Q: The target is bacterial large ribosomal subunit protein uL23: MKDPRTIILKPVISEKAMMLKEKNNQVTFWVAPDANKIEIKKAVETLFDVKVEKVQTIRVKGKPKRMGRFEGRRPLRKKAIVRLAPGHNIEIFEAV
The starting nanobody, numbered sequentially like the target, is: QVQLQESGGGLVQPGGSLRLSCAASGFTFSKYVMSWVRQAPGEGREWVSDIAGRTGSTFYADSVKGRFTIARDNVKNTLYLLMDSLKSDDTAVYYCARLSKEITADWDFFDHWGQGTQVTVSS

A: All structures and outcomes here come from computed predictions of the interface, not from measurements.

Q: What does R54->I do in the binder's CDR2?

A: It outperforms the starting design in silico and becomes the reference. Arginine's hydrogen bond to target H88 goes, while isoleucine keeps the backbone hydrogen bond to target D49 and also rests against that residue. Closer packing there may be the benefit, although binder E102 loses touch with target F93.

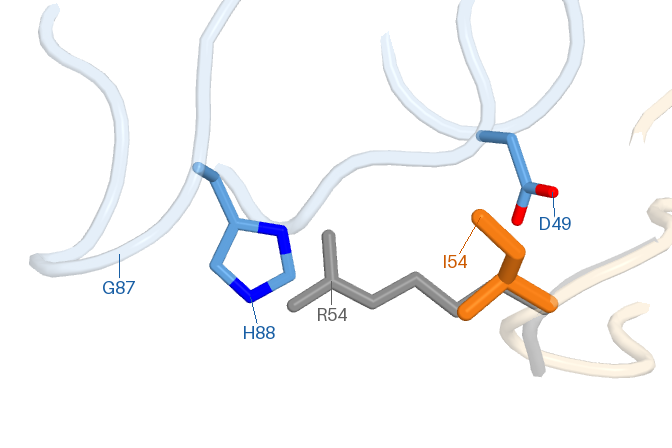
R54->I near target D49 and H88, with the old side chain gray, the new one orange and target residues blue. Only one of the repeated predictions is pictured each time, with dashes for its possible hydrogen bonds; the text counts only contacts that most of the models share.

Q: What about A52->G + F109->P, in CDR2 and CDR3?

A: The candidate is about level by the score, so the reference stays. Alanine lies against target D49, which glycine only grazes. Proline keeps phenylalanine's contact with target R5 but not with L47. A new hydrogen bond from binder D50 to target T46 may help offset the losses.

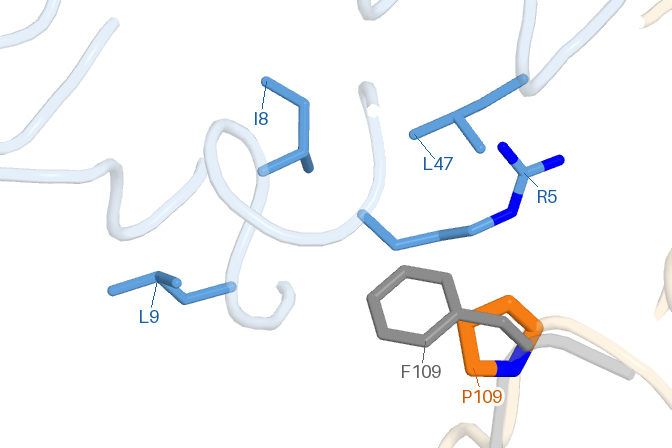
F109->P beside target R5, I8, L9 and L47.

Q: And A52->G + F109->Y?

A: This pair is superior by the score, and both changes carry forward. Glycine again loosens contact with target D49. Tyrosine keeps a ring against target R5 and adds hydrogen bonding to the backbone of R5, I8 and L9. Only position 109 differs from the previous candidate, which suggests that the hydroxyl suits this stretch of backbone, though glycine's own contribution is unknown.

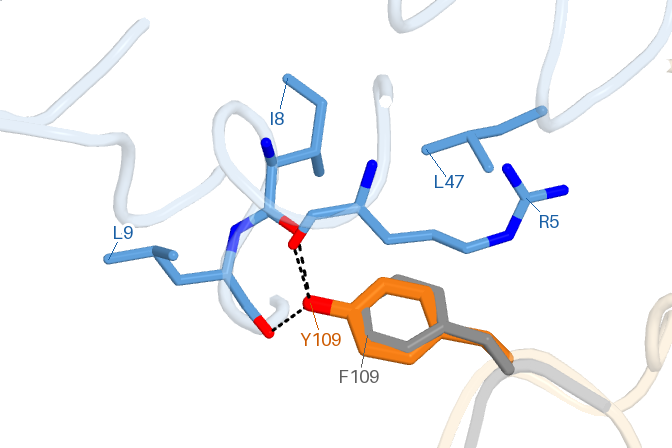
F109->Y beside target R5, I8, L9 and L47.

Q: How does G52->K fare?

A: It underperforms badly in silico and is dropped. Where glycine hardly reaches target D49, lysine presses against it and hydrogen-bonds to the backbone of target T46 and L47. But the binder shifts, and its S35 loses a hydrogen bond to target R5. The original arrangement probably lacks room for a long side chain.

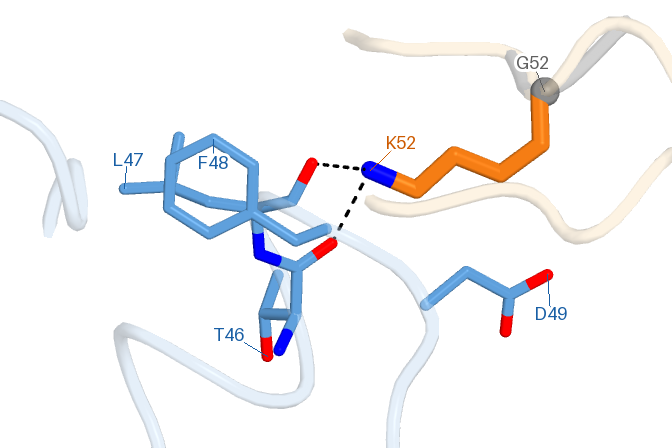
G52->K near target T46, L47 and D49, with the old binder laid onto the new pose.

Q: What happens with F110->Y in CDR3?

A: It roughly ties in silico, and phenylalanine stays. Tyrosine preserves the ring's contact with target R5 and adds a hydrogen bond to it, while binder L99 loses contact with that arginine. The gain and loss may cancel.

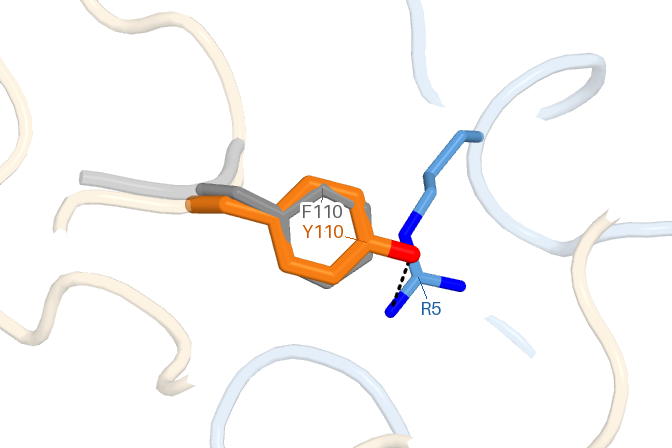
F110->Y next to target R5.

Q: And G52->D?

A: It is far inferior by the score. Glycine sits just at the edge of target D49, and with aspartate the binder cannot be placed reliably, so there are no new contacts to read. Crowding and repulsion between the carboxylates are plausible causes.

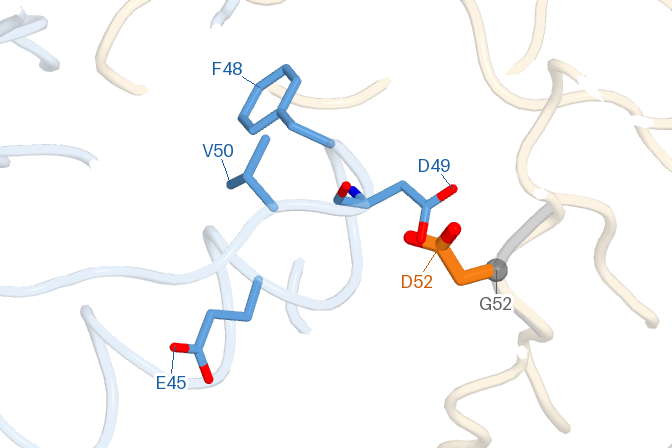
G52->D near target E45 and D49, with the variant laid onto the earlier pose.

Q: What does L99->T do in CDR3?

A: The candidate underperforms by a wide margin in silico. Leucine lies against target R5 and L47, whereas threonine offers a hydrogen bond to R5 alone. Since F110->Y loses the leucine's R5 contact without evident cost, the missing hydrophobic contact with L47 is the likelier problem.

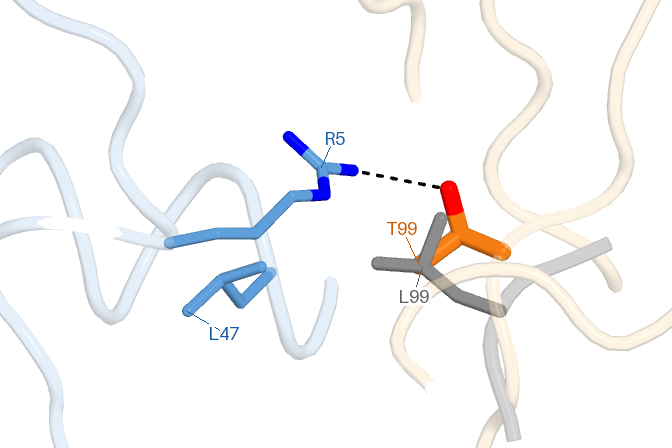
L99->T beside target R5 and L47.

Q: How about F110->N?

A: The score is essentially unchanged, and so the reference stands. Asparagine scarcely reaches target R5, where phenylalanine makes direct contact, and binder L99 also comes away from R5. An aromatic ring at 110 is apparently dispensable.

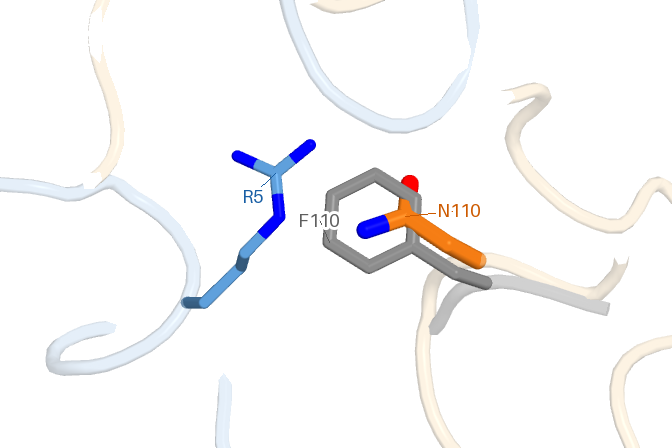
F110->N next to target R5.

Q: What comes of G52->S + F59->W, both in CDR2?

A: Together they are much inferior by the score. Serine adds a hydrogen bond to target D49, and tryptophan covers target M1 and T46 as phenylalanine does. However, binder S35, D50 and T55 lose hydrogen bonds to target R5, T46 and D49, respectively. Added bulk may disturb that network, but neither change can be singled out.

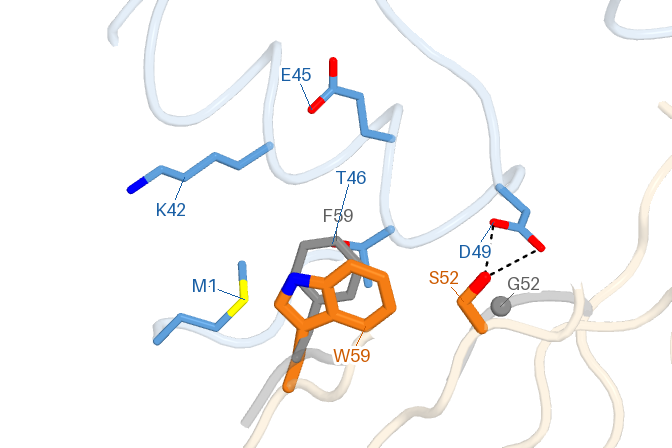
G52->S + F59->W near target M1, T46 and D49.

Q: And I54->R + E102->R, in CDR2 and CDR3?

A: They perform about like the reference in silico and are not kept. Binder R54 retains the backbone hydrogen bond to target D49 and reaches target H88, while R102 touches target F93, as glutamate does in the reference. Isoleucine's earlier advantage could be masked by the other change, but the contacts do not settle this.

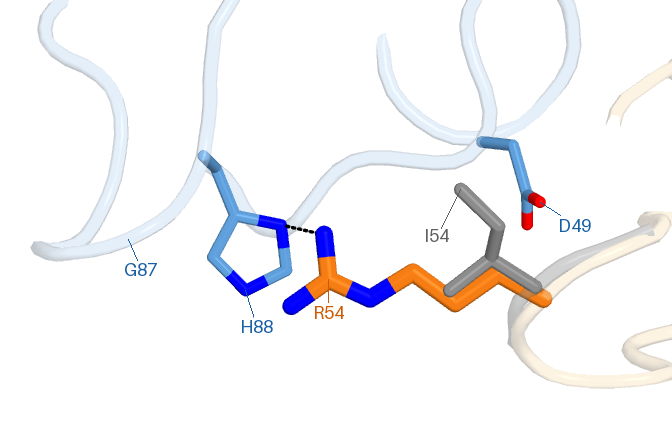
I54->R near target D49, G87 and H88.

Q: What about E102->S + F110->K?

A: In silico, this candidate underperforms severely. Serine maintains the contact with target F93, but lysine replaces a neutral ring with a positive charge close to target R5. Binder S35 and L99 also lose their hold on R5. Charge repulsion is a reasonable explanation, although lysine's effect is not isolated.

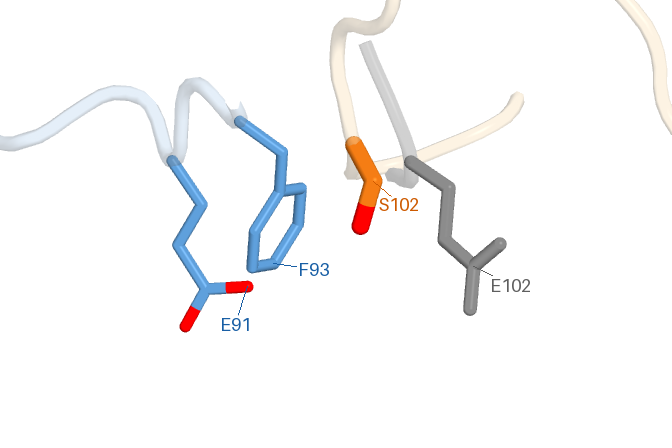
E102->S beside target E91 and F93.

Q: How does F59->Q + E102->H compare?

A: It outperforms the reference in silico and takes its place. Glutamine still meets target M1 and T46, and histidine still meets target F93. Binder D50 trades its hydrogen bond to T46 for packing. Histidine's ring may suit the aromatic F93, but such similar contacts neither explain the gain nor show which change supplies it.

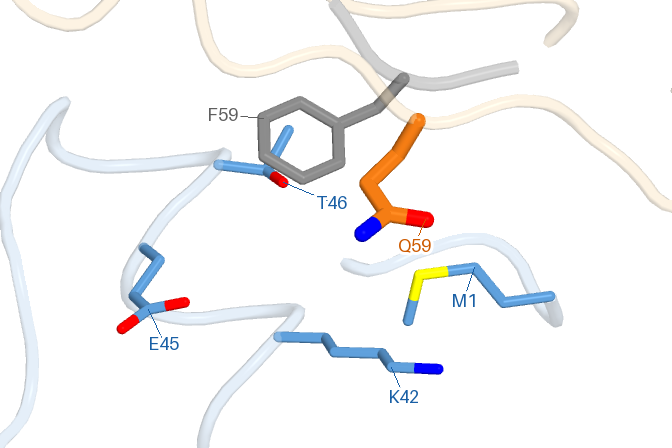
F59->Q near target M1, K42, E45 and T46.

Q: And G52->H + H102->V?

A: The pair is far inferior by the score and is discarded. No dependable arrangement emerges, so the fate of the old contacts near target D49 and F93 is unknown. Histidine at 52 fits the pattern of crowding, though valine may contribute.

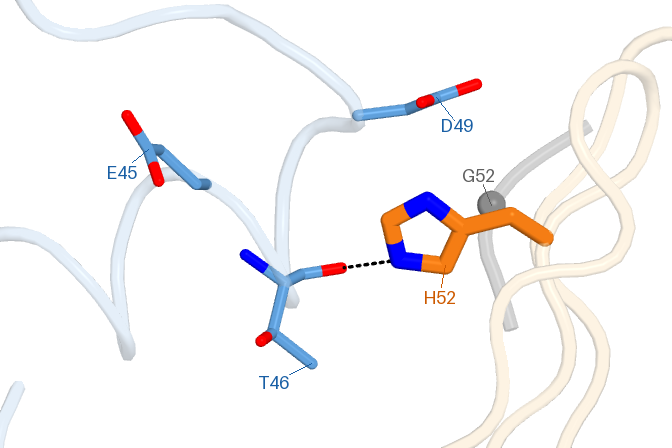
G52->H near target E45, T46 and D49.

Q: What does F110->L do?

A: It underperforms heavily in silico. Leucine touches target R5 as phenylalanine does, but neighbouring binder Y109 loses its hydrogen bond to the R5 backbone and gains contact with target L47. Because asparagine is tolerated at 110, a disturbed Y109 seems a better explanation than the missing ring.

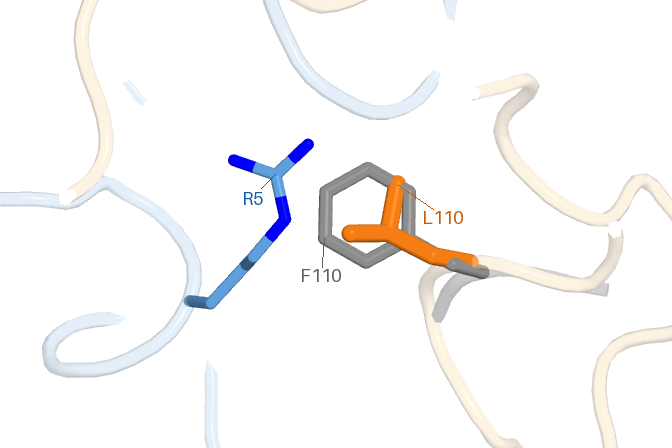
F110->L next to target R5.

Q: What about I54->L + Y109->Q?

A: This candidate is inferior by the score, so the reference holds. Leucine preserves the backbone hydrogen bond to target D49. Glutamine makes no lasting contact, giving up tyrosine's packing against target R5 and its bonding to the backbone of R5, I8 and L9. That loss is the likelier cause, though the changes come together.

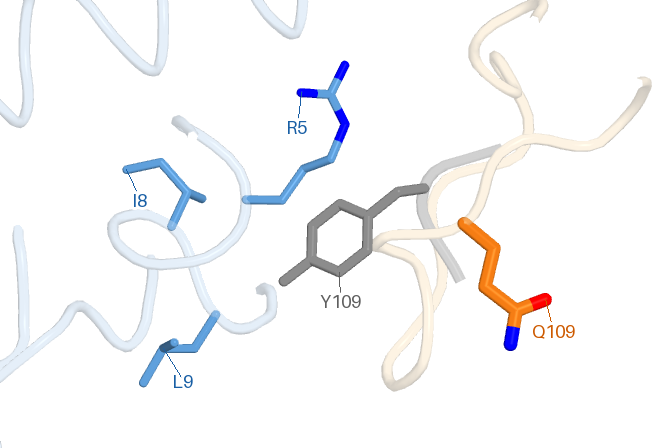
Y109->Q beside target R5, I8 and L9.

Q: How does T55->H fare in CDR2?

A: It comes out about even in silico, and threonine stays. Histidine keeps the backbone hydrogen bond and packing with target D49, but loses threonine's side-chain hydrogen bond to it. It also touches target H88 in place of V50, which may compensate.

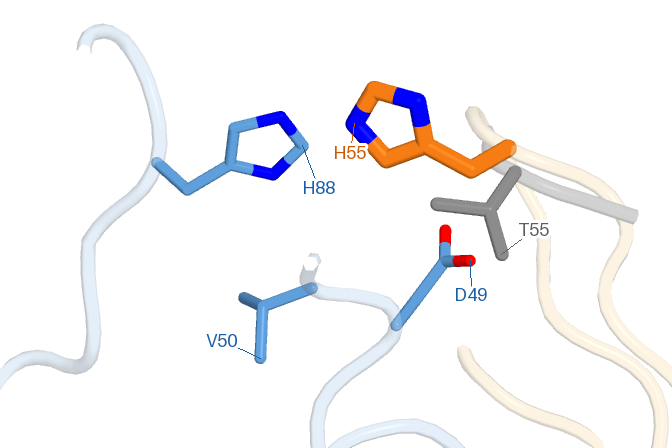
T55->H near target D49, V50 and H88.

Q: And G53->R + I103->Y, in CDR2 and CDR3?

A: By the score, the result is greatly inferior. Arginine keeps glycine's backbone hydrogen bond to target D49 and adds a salt bridge and further bonds nearby, but binder T55 loses its hydrogen bonds to D49. Tyrosine retains isoleucine's contacts with target P11 and I92 and reaches I13, yet loses target F48 and the backbone pairing with F93. Either larger residue may displace interactions worth more than those it adds.

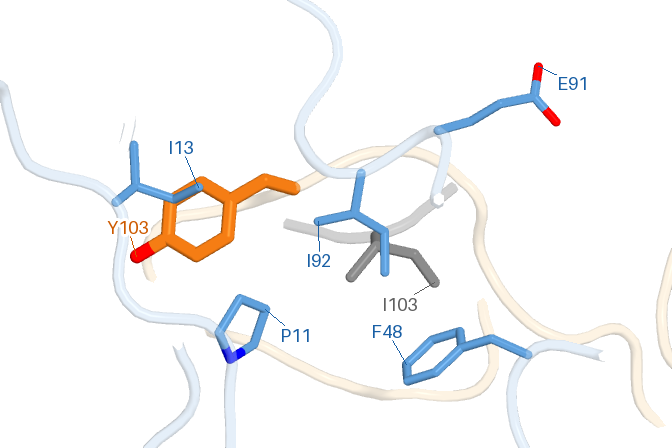
I103->Y among target P11, I13, F48 and I92.

Q: What happens with G52->H + Y109->E?

A: It strongly underperforms in silico and is not adopted. The prediction gives no trustworthy placement for the binder. Histidine may crowd target D49 where glycine leaves space, and glutamate lacks the ring and hydroxyl that tyrosine presents to target R5, I8 and L9. Their effects cannot be separated.

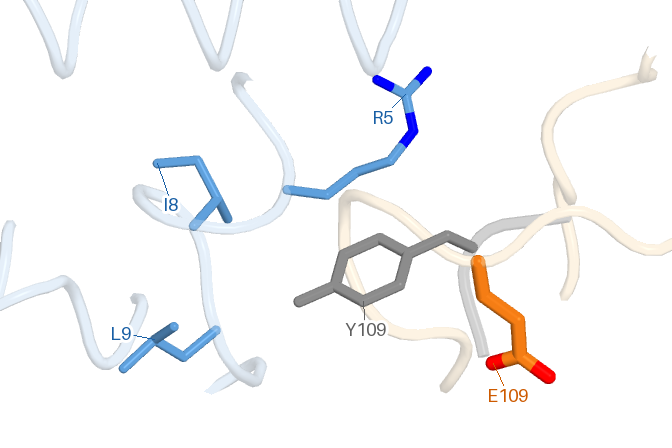
Y109->E near target R5, I8 and L9, with the variant laid onto the earlier pose.

Q: Which design is best overall?

A: It is the one carrying A52->G + R54->I + F59->Q + E102->H + F109->Y. It is far superior to the start by the score, and its interface is predicted with confidence.

Its sequence is: QVQLQESGGGLVQPGGSLRLSCAASGFTFSKYVMSWVRQAPGEGREWVSDIGGITGSTQYADSVKGRFTIARDNVKNTLYLLMDSLKSDDTAVYYCARLSKHITADWDYFDHWGQGTQVTVSS

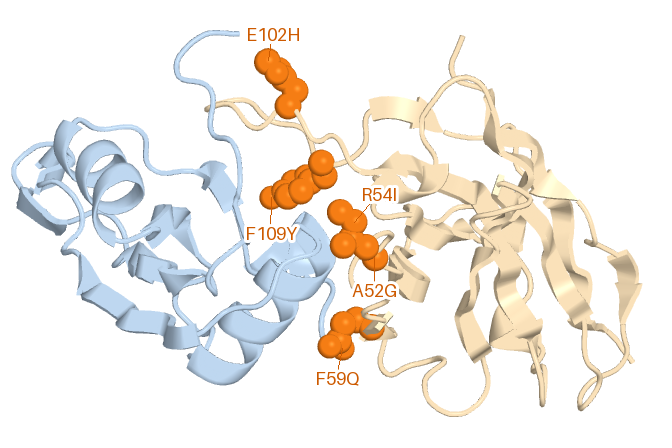
The whole final complex, with the target pale blue, the binder pale orange and side chains that differ from the start as orange spheres.

Q: What does this target want from a binder?

A: The predictions favor surrounding target R5 with a salt bridge from binder D50, a hydrogen bond from S35, and packing from L99, Y109 and F110. Leucine at 99 also reaches target L47, and tyrosine at 109 bonds to the target backbone. Binder position 110 accepts phenylalanine, tyrosine or asparagine.

Around target D49, they favor a tiny residue at binder position 52, backbone hydrogen bonds from 53 to 55, and isoleucine at 54. Binder I103 and W107 supply hydrophobic contact around target F48, with the I103 backbone pairing with target F93. Binder framework residues W47, Y60 and D62 hold the target's N-terminus, and binder Q59 and H102 are favored as a pair.

The predictions argue against bulk or charge at binder position 52, threonine at 99 and leucine at 110. Less directly, they disfavor a positive charge beside target R5, giving up binder Y109, and enlarging 53 and 103 together. An added hydrogen bond or salt bridge is no guarantee of better predicted binding when the contacts around it suffer.